Biochemist: A lysine sits amid a largely hydrophobic patch on our target, an AraC-type arabinose-binding/dimerisation domain-containing protein from an unclassified Rhizobium.

The target sequence is: MQSGYVFLSPERQALMAKYEAAERIAVGYAMDYPDGFVSGMHSHPRAQLVYGITGVMRIETEDALFVLPPTKALLLPAGEQHSIAMEGKVAMRELFMDQDIAQAAANEARVMAVSPLLRELIVAICDEPVD

The starting 76-residue minibinder is: MSRRRRATLAARPLAELLEEALRESGDPDATVPEEALRRVIERAVEIARETGFAFRIRRRRDADGRIRFDVDALPR

The two are predicted to dock like this:
Amino acid sequence: MQSGYVFLSPERQALMAKYEAAERIAVGYAMDYPDGFVSGMHSHPRAQLVYGITGVMRIETEDALFVLPPTKALLLPAGEQHSIAMEGKVAMRELFMDQDIAQAAANEARVMAVSPLLRELIVAICDEPVD
Amino acid sequence: MSRRRRATLAARPLAELLEEALRESGDPDATVPEEALRRVIERAVEIARETGFAFRIRRRRDADGRIRFDVDALPR
């Protein structure tokens, strides 16, 4: 099975494996990507909230293409194949969480508005040490 | 004007571009030509950046078996 992070260095792949194995109910990952970066199709074992504080993201799933401005996030079910492409520099903040927390996307990807409160929560979670 | 109505108006230019690209292909089972799809995506990015709407673009077959696209704008 292809790793969901094959586009990252081996060191970052190992770090992401720690994030995915963490026992917390939600774990955050922060990474800034340049204009034009494309992840390629991949998936994760946990549900994922994909959010960019800046820039626009194009997220391709099996069924749809999403175009997300900085005020929106995409909630992906566990195992959903997707590819992310950056339109402009994107300050990406992702959350990985158990599927029971991500009930809104139980069957399909769902766009969520990101309020200022939710933005601050996402950032705070991403700032927490994984260990 | 309601947020739902503004979202519908924001999606209209994208739907029109997709429909025009399908007509120009001449193929009833058409995949939208790569260049036309690129233009639709570029326009979607411009609108999303300007308005804060997200867009979802889905492909489907209609009752006649032709490829169509649904474009949904998701408001603030």

How do they meet?

Structural biologist: Every structure and binding effect here is computed, not measured. That lysine, target Lys72, hydrogen-bonds to the binder's backbone. The binder's first strand pairs with the target strand carrying Leu65 and Val67, while its second helix covers target Val56, Leu65, Val67 and Pro69. Each step mutates the parent, the best binder so far.

Biochemist: Does Glu42Arg bind worse than the starting design?

Structural biologist: No, it is predicted to bind better, and becomes the parent. Neither side chain at this second-helix position steadily touches the target. Elsewhere, binder Ala54 gains packing against target Val111, and binder Pro75 against target Lys72. The effect may be indirect; the contacts don't show how it arises.

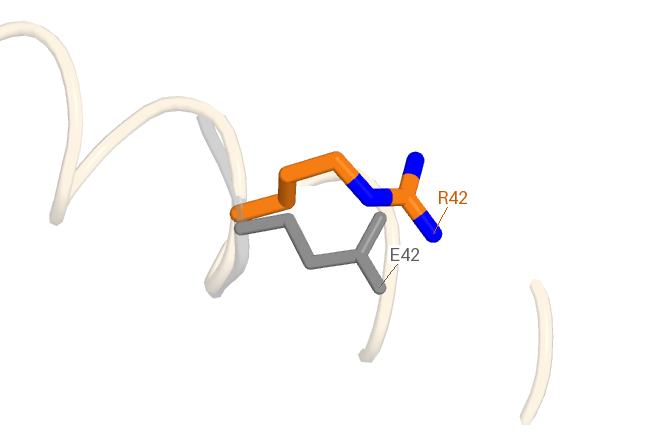
Glu42Arg, with the old side chain gray and the new orange; target residues, blue in close-ups, are too distant to appear. Only one of the repeated predictions is pictured each time, with dashes for its possible hydrogen bonds; the text follows the consensus of the predictions, so the two can differ.

Biochemist: Could Ala54Gly with Leu74Ile boost affinity?

Structural biologist: No, predicted binding falls sharply. Ala54, on the first strand, nestles against target Leu68, Lys72 and Val111, whereas glycine only grazes the surface. On the second strand, Ile74 keeps target Val111 and adds Lys72, which binder Pro75 stops packing against. Losing alanine's methyl may leave a gap, but the two mutations aren't separated.

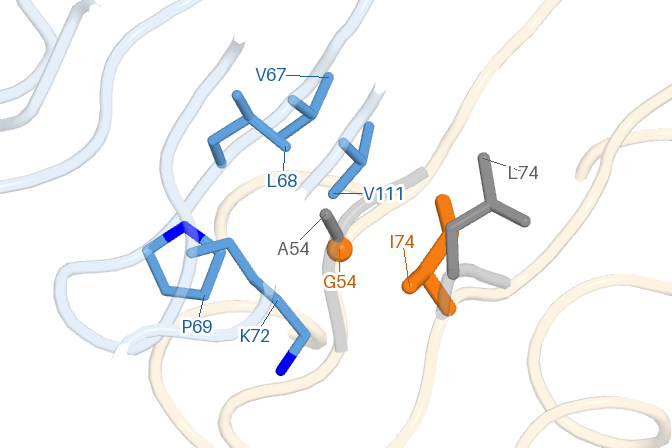
Ala54Gly and Leu74Ile with target Val67, Leu68, Pro69, Lys72 and Val111.

Biochemist: If we introduce Arg49Leu, should the binder improve?

Structural biologist: Yes, improvement is expected, and the mutation is kept. This second-helix position gives up a hydrogen bond to the backbone of target Glu87 but still rests on target Val56. Leucine plausibly suits that nonpolar neighbour better, with less flexibility to lose on binding.

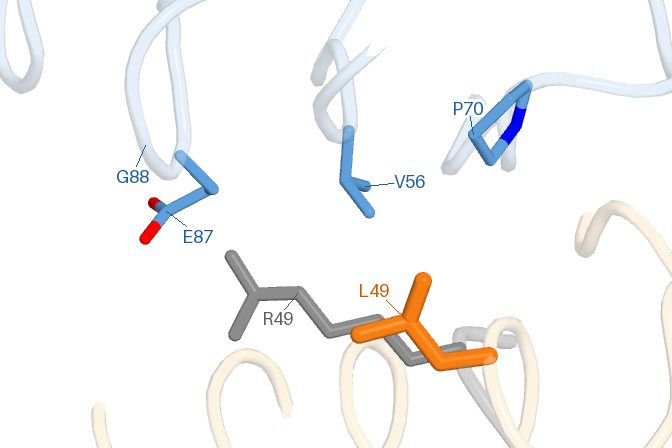
Arg49Leu with target Val56, Pro70, Glu87 and Gly88.

Biochemist: Is Leu74Met worse than the parent?

Structural biologist: Yes, far worse in the prediction. Both side chains reach target Val111, but binder Pro75 loses its packing on target Lys72. Flexible methionine may support this corner less well than leucine.

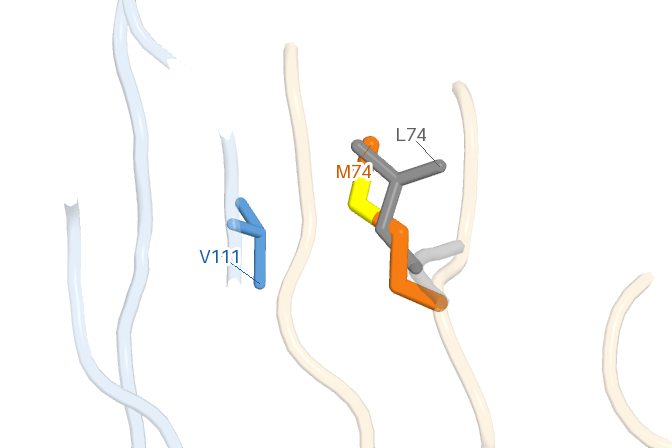
Leu74Met beside target Val111.

Biochemist: Could Phe55Met strengthen binding?

Structural biologist: No, predicted binding stays level, so Phe55 remains. This first-strand residue hydrogen-bonds to target Val67 backbone to backbone, which methionine also does. Binder Ile57 gains packing on target Leu65, and binder Arg58 a salt bridge to target Glu108, while binder Ala44 loses target Val67. These changes may cancel.

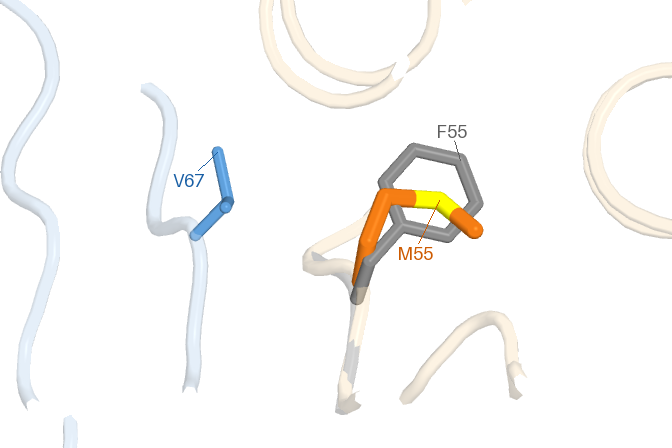
Phe55Met beside target Val67.

Biochemist: Should we expect an improvement from Ile57Asn?

Structural biologist: No, expect a steep decline. Ile57 pairs its backbone with target Leu65, and with asparagine the binder cannot be placed reliably. Isoleucine's branched, hydrophobic side chain favors strands, so polar asparagine may unsettle the pairing.

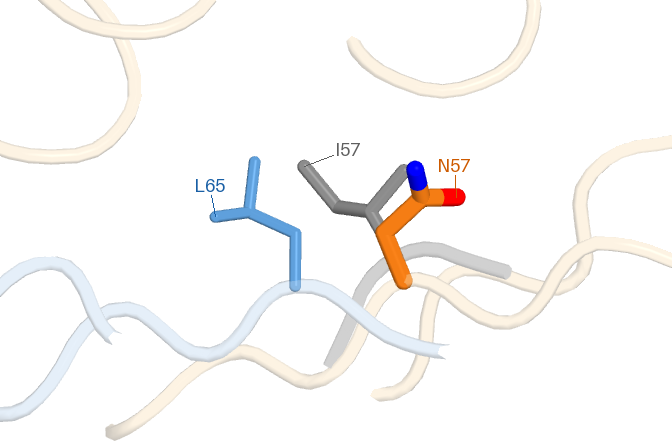
Ile57Asn beside target Leu65.

Biochemist: Is Phe55Arg a poorer binder than the parent?

Structural biologist: Yes, it is predicted to be much poorer. No dependable arrangement emerges, so the fate of the backbone bond to target Val67 is unknown. Since methionine is tolerated, I infer that this position needs a hydrophobic side chain, perhaps to support the binder's fold.

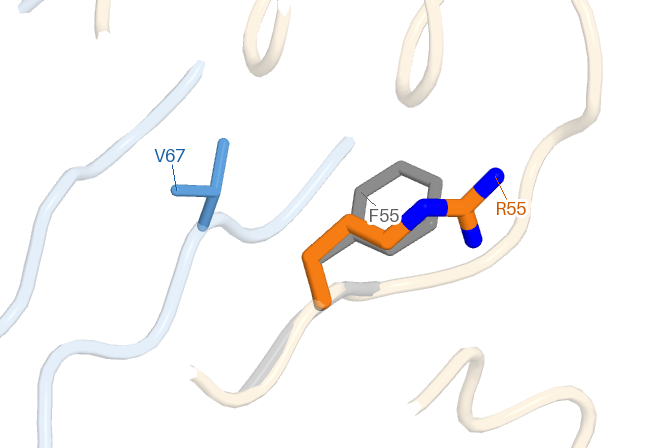
Phe55Arg beside target Val67.

Biochemist: Could Arg56Leu raise affinity?

Structural biologist: No, computed binding drops greatly. On the first strand, arginine lies across target Ala64 and Phe66; leucine keeps only Phe66. Binder Ile57 gains packing on target Leu65, but binder Ala54 and Pro75 lose theirs on target Val111 and Lys72, respectively. Arginine's reach may matter more here than added hydrophobicity.

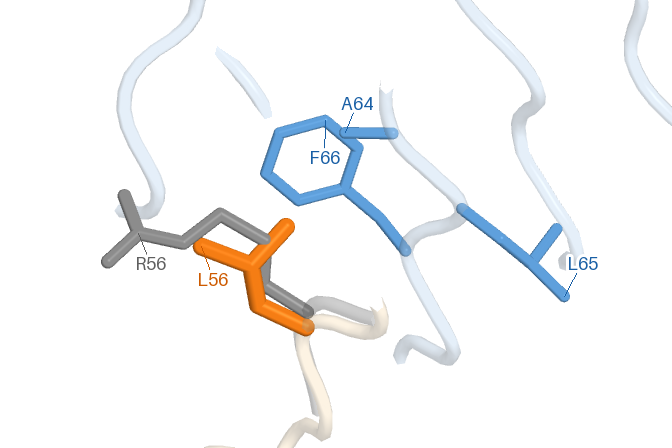
Arg56Leu with target Ala64, Leu65 and Phe66.

Biochemist: Would Ala48Val improve the binder?

Structural biologist: No, expect a large decline. Alanine on the second helix meets target Pro69, and valine adds target Val56 and Val67. Yet binder Ala54 and Pro75 again lose their packing on target Val111 and Lys72. The extra bulk may wedge the surfaces apart, gaining local contact at a cost elsewhere.

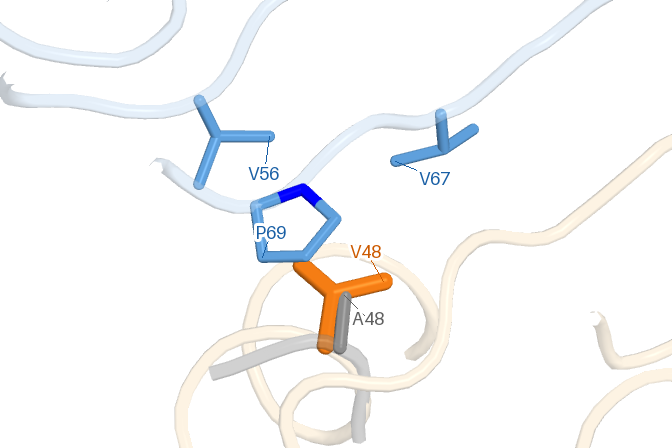
Ala48Val with target Val56, Val67 and Pro69.

Biochemist: Does Pro75His bind worse than the parent?

Structural biologist: Yes, modelled binding is weaker. Proline, in the binder's terminal loop, leans on target Lys72, which histidine scarcely brushes. Losing that packing without a replacement probably accounts for it.

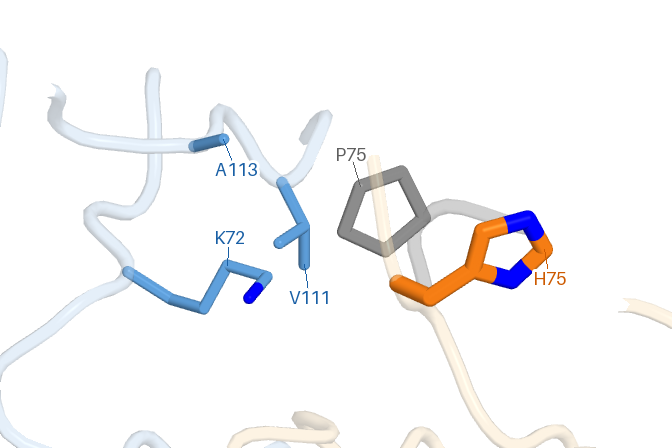
Pro75His with target Lys72, Val111 and Ala113.

Biochemist: Could Arg38Glu together with Val45Arg boost binding?

Structural biologist: Yes, predicted binding improves, and both second-helix mutations join the parent. Arg38 has no lasting partner, whereas Glu38 forms a salt bridge with target Arg58. Arg45 keeps valine's packing on target Val56 and Glu87 and adds a hydrogen bond to the latter's backbone. Binder Ile41 also gains contact with target Glu87. Both new polar interactions could help, so neither mutation gets sole credit.

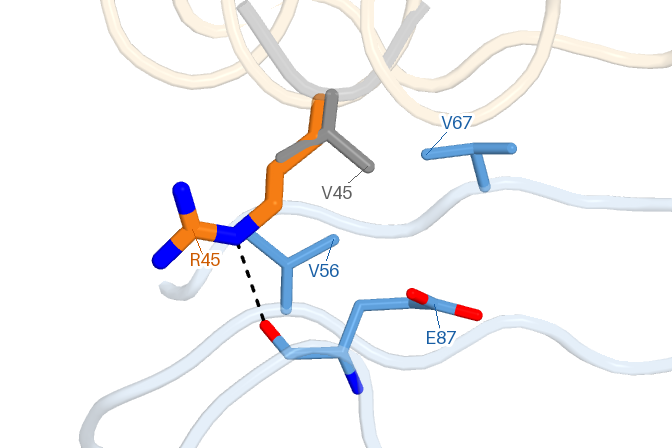
Val45Arg with target Val56, Val67 and Glu87.

Biochemist: If we introduce Glu34Pro, should we expect a gain?

Structural biologist: No, expect no meaningful change, and the parent stands. Neither residue holds a target contact. Proline often disrupts helices, but may be tolerated this early in the second helix.

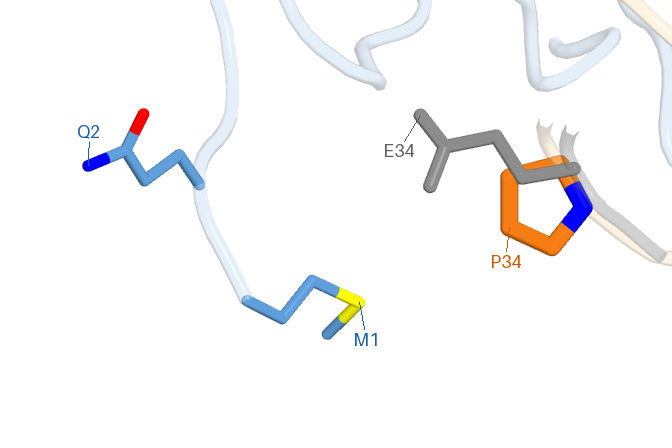
Glu34Pro with target Met1 and Gln2.

Biochemist: Is Pro75Asp worse than the parent?

Structural biologist: No, it is predicted to be about equivalent, and proline stays. Packing against target Lys72 gives way to a salt bridge with it, while binder Ile57 gains packing on target Leu65. Unlike histidine, aspartate seems to compensate for what it removes.

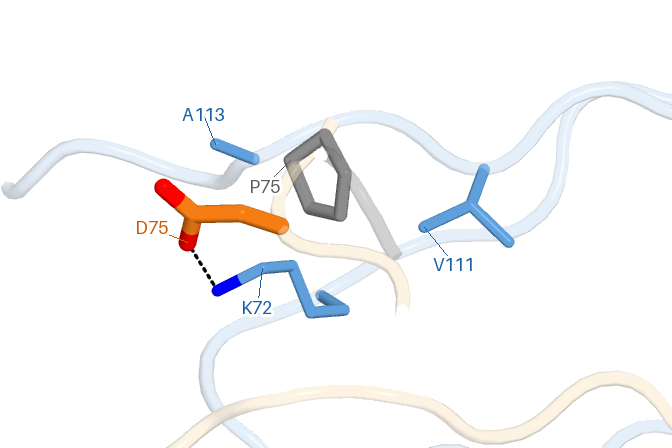
Pro75Asp with target Lys72, Val111 and Ala113.

Biochemist: Could Ala54Gln tighten binding?

Structural biologist: No, predicted binding is far weaker, with no trustworthy placement of the binder. Alanine fits against target Leu68, Lys72 and Val111, where a long polar side chain probably has no room.

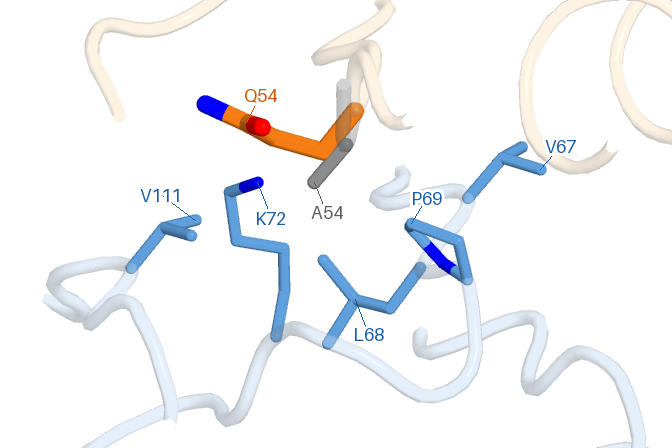
Ala54Gln with target Val67, Leu68, Pro69, Lys72 and Val111.

Biochemist: Should Glu19Asp improve the binder?

Structural biologist: No, expect much the same binding, so it is not adopted. This first-helix position keeps its charge, and neither side chain steadily engages the target.

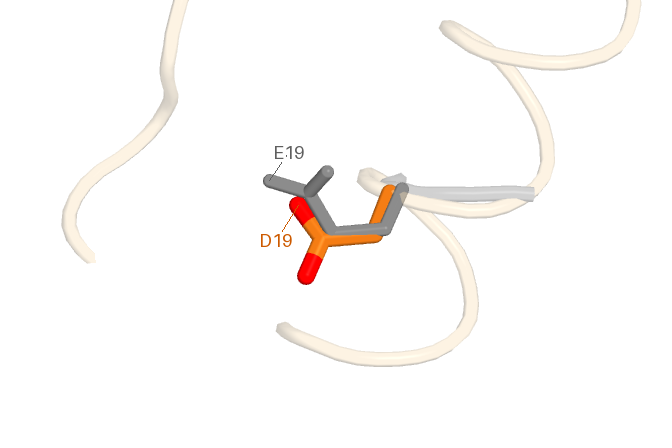
Glu19Asp, with no target residue near enough to draw.

Biochemist: Is Glu38Pro worse at binding than the parent?

Structural biologist: Yes, it is computed to be much worse. The salt bridge to target Arg58 disappears and the binder shifts. Binder Ile41 leaves target Arg58 and Glu87, binder Arg45 trades its bond to Glu87's backbone for a salt bridge with that residue, and binder Ile57 gains packing on target Leu65. Besides removing the charge, proline may distort the helix here, a turn further in than position 34.

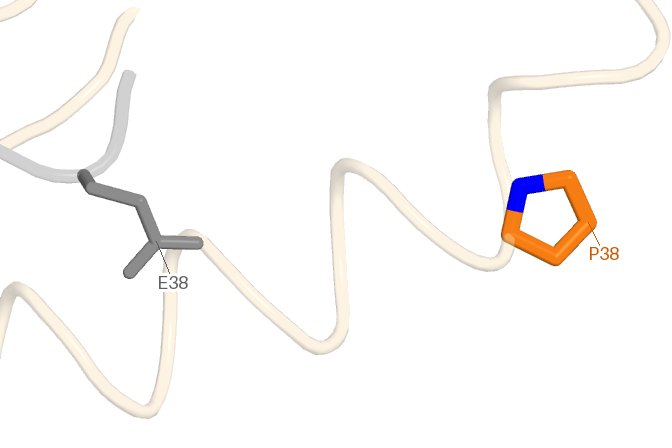
Glu38Pro, with the old binder overlaid on the new pose and no target residue near enough to draw.

Biochemist: Could Glu38Phe with Leu49Arg increase affinity?

Structural biologist: No, a large loss is predicted. Phenylalanine forfeits the salt bridge to target Arg58 and finds no steady partner. Arg49 still touches target Val56, but binder Arg45 loses its hydrogen bond to target Glu87. Both mutations may contribute, since one removes a charge pair and the other reverses an earlier gain.

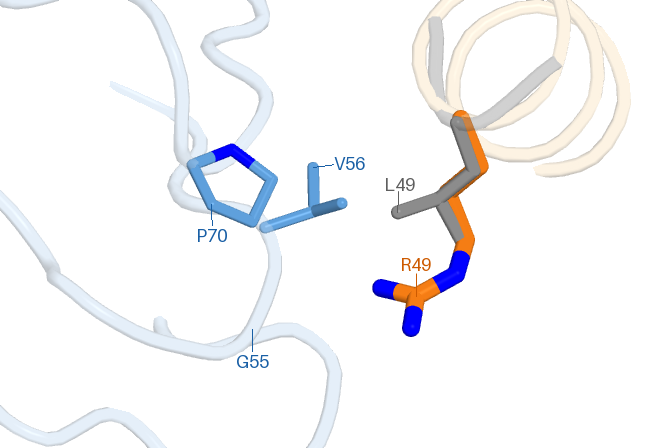
Leu49Arg with target Gly55, Val56 and Pro70.

Biochemist: If we introduce Leu74Tyr, should binding improve?

Structural biologist: No, expect a decline. Tyrosine still meets target Val111, but binder Ala54 loses that contact and binder Pro75 its packing on target Lys72. As with methionine, touching the same residue seems insufficient when the shape disturbs neighbouring contacts.

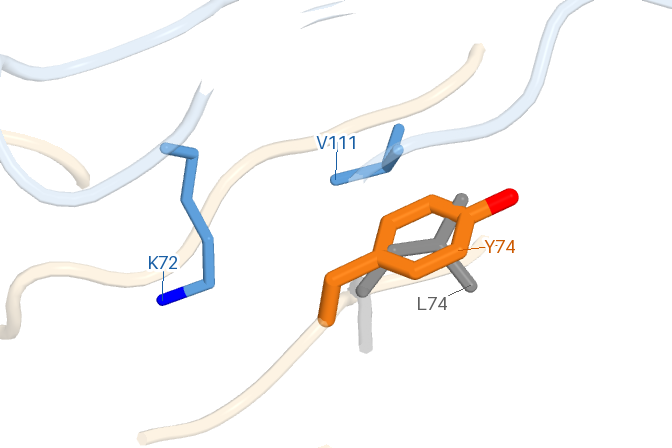
Leu74Tyr with target Lys72 and Val111.

Biochemist: Which design comes out best overall?

Structural biologist: The one carrying Arg38Glu, Glu42Arg, Val45Arg and Arg49Leu. It is predicted to bind far better than the start, with a confidently modelled interface.

Its sequence is: MSRRRRATLAARPLAELLEEALRESGDPDATVPEEALERVIRRAREIALETGFAFRIRRRRDADGRIRFDVDALPR

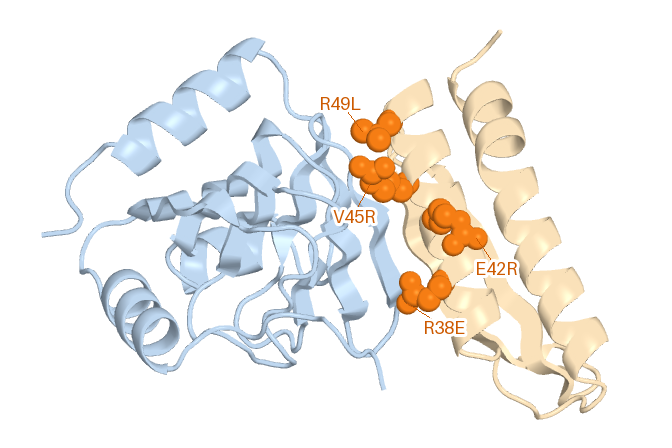
The whole final complex, with the target pale blue, the binder pale orange and side chains that differ from the start as orange spheres.

Biochemist: So what does this target want from a binder?

Structural biologist: The predictions favor a strand paired with target Leu65 and Val67, with hydrophobic residues at binder positions 55 and 57 and a long arginine between them. They favor small alanines at binder positions 48 and 54, leucine at 74 against target Val111, and proline or aspartate at 75 to engage target Lys72.

Along the helix, they favor Leu49 against target Val56, plus the combination of Glu38 facing target Arg58 and Arg45 reaching the backbone of target Glu87. Binder Arg42 helps without steady contact. They argue against extra bulk at binder positions 48 and 54, arginine at 55, asparagine at 57, methionine or tyrosine at 74, and proline at 38.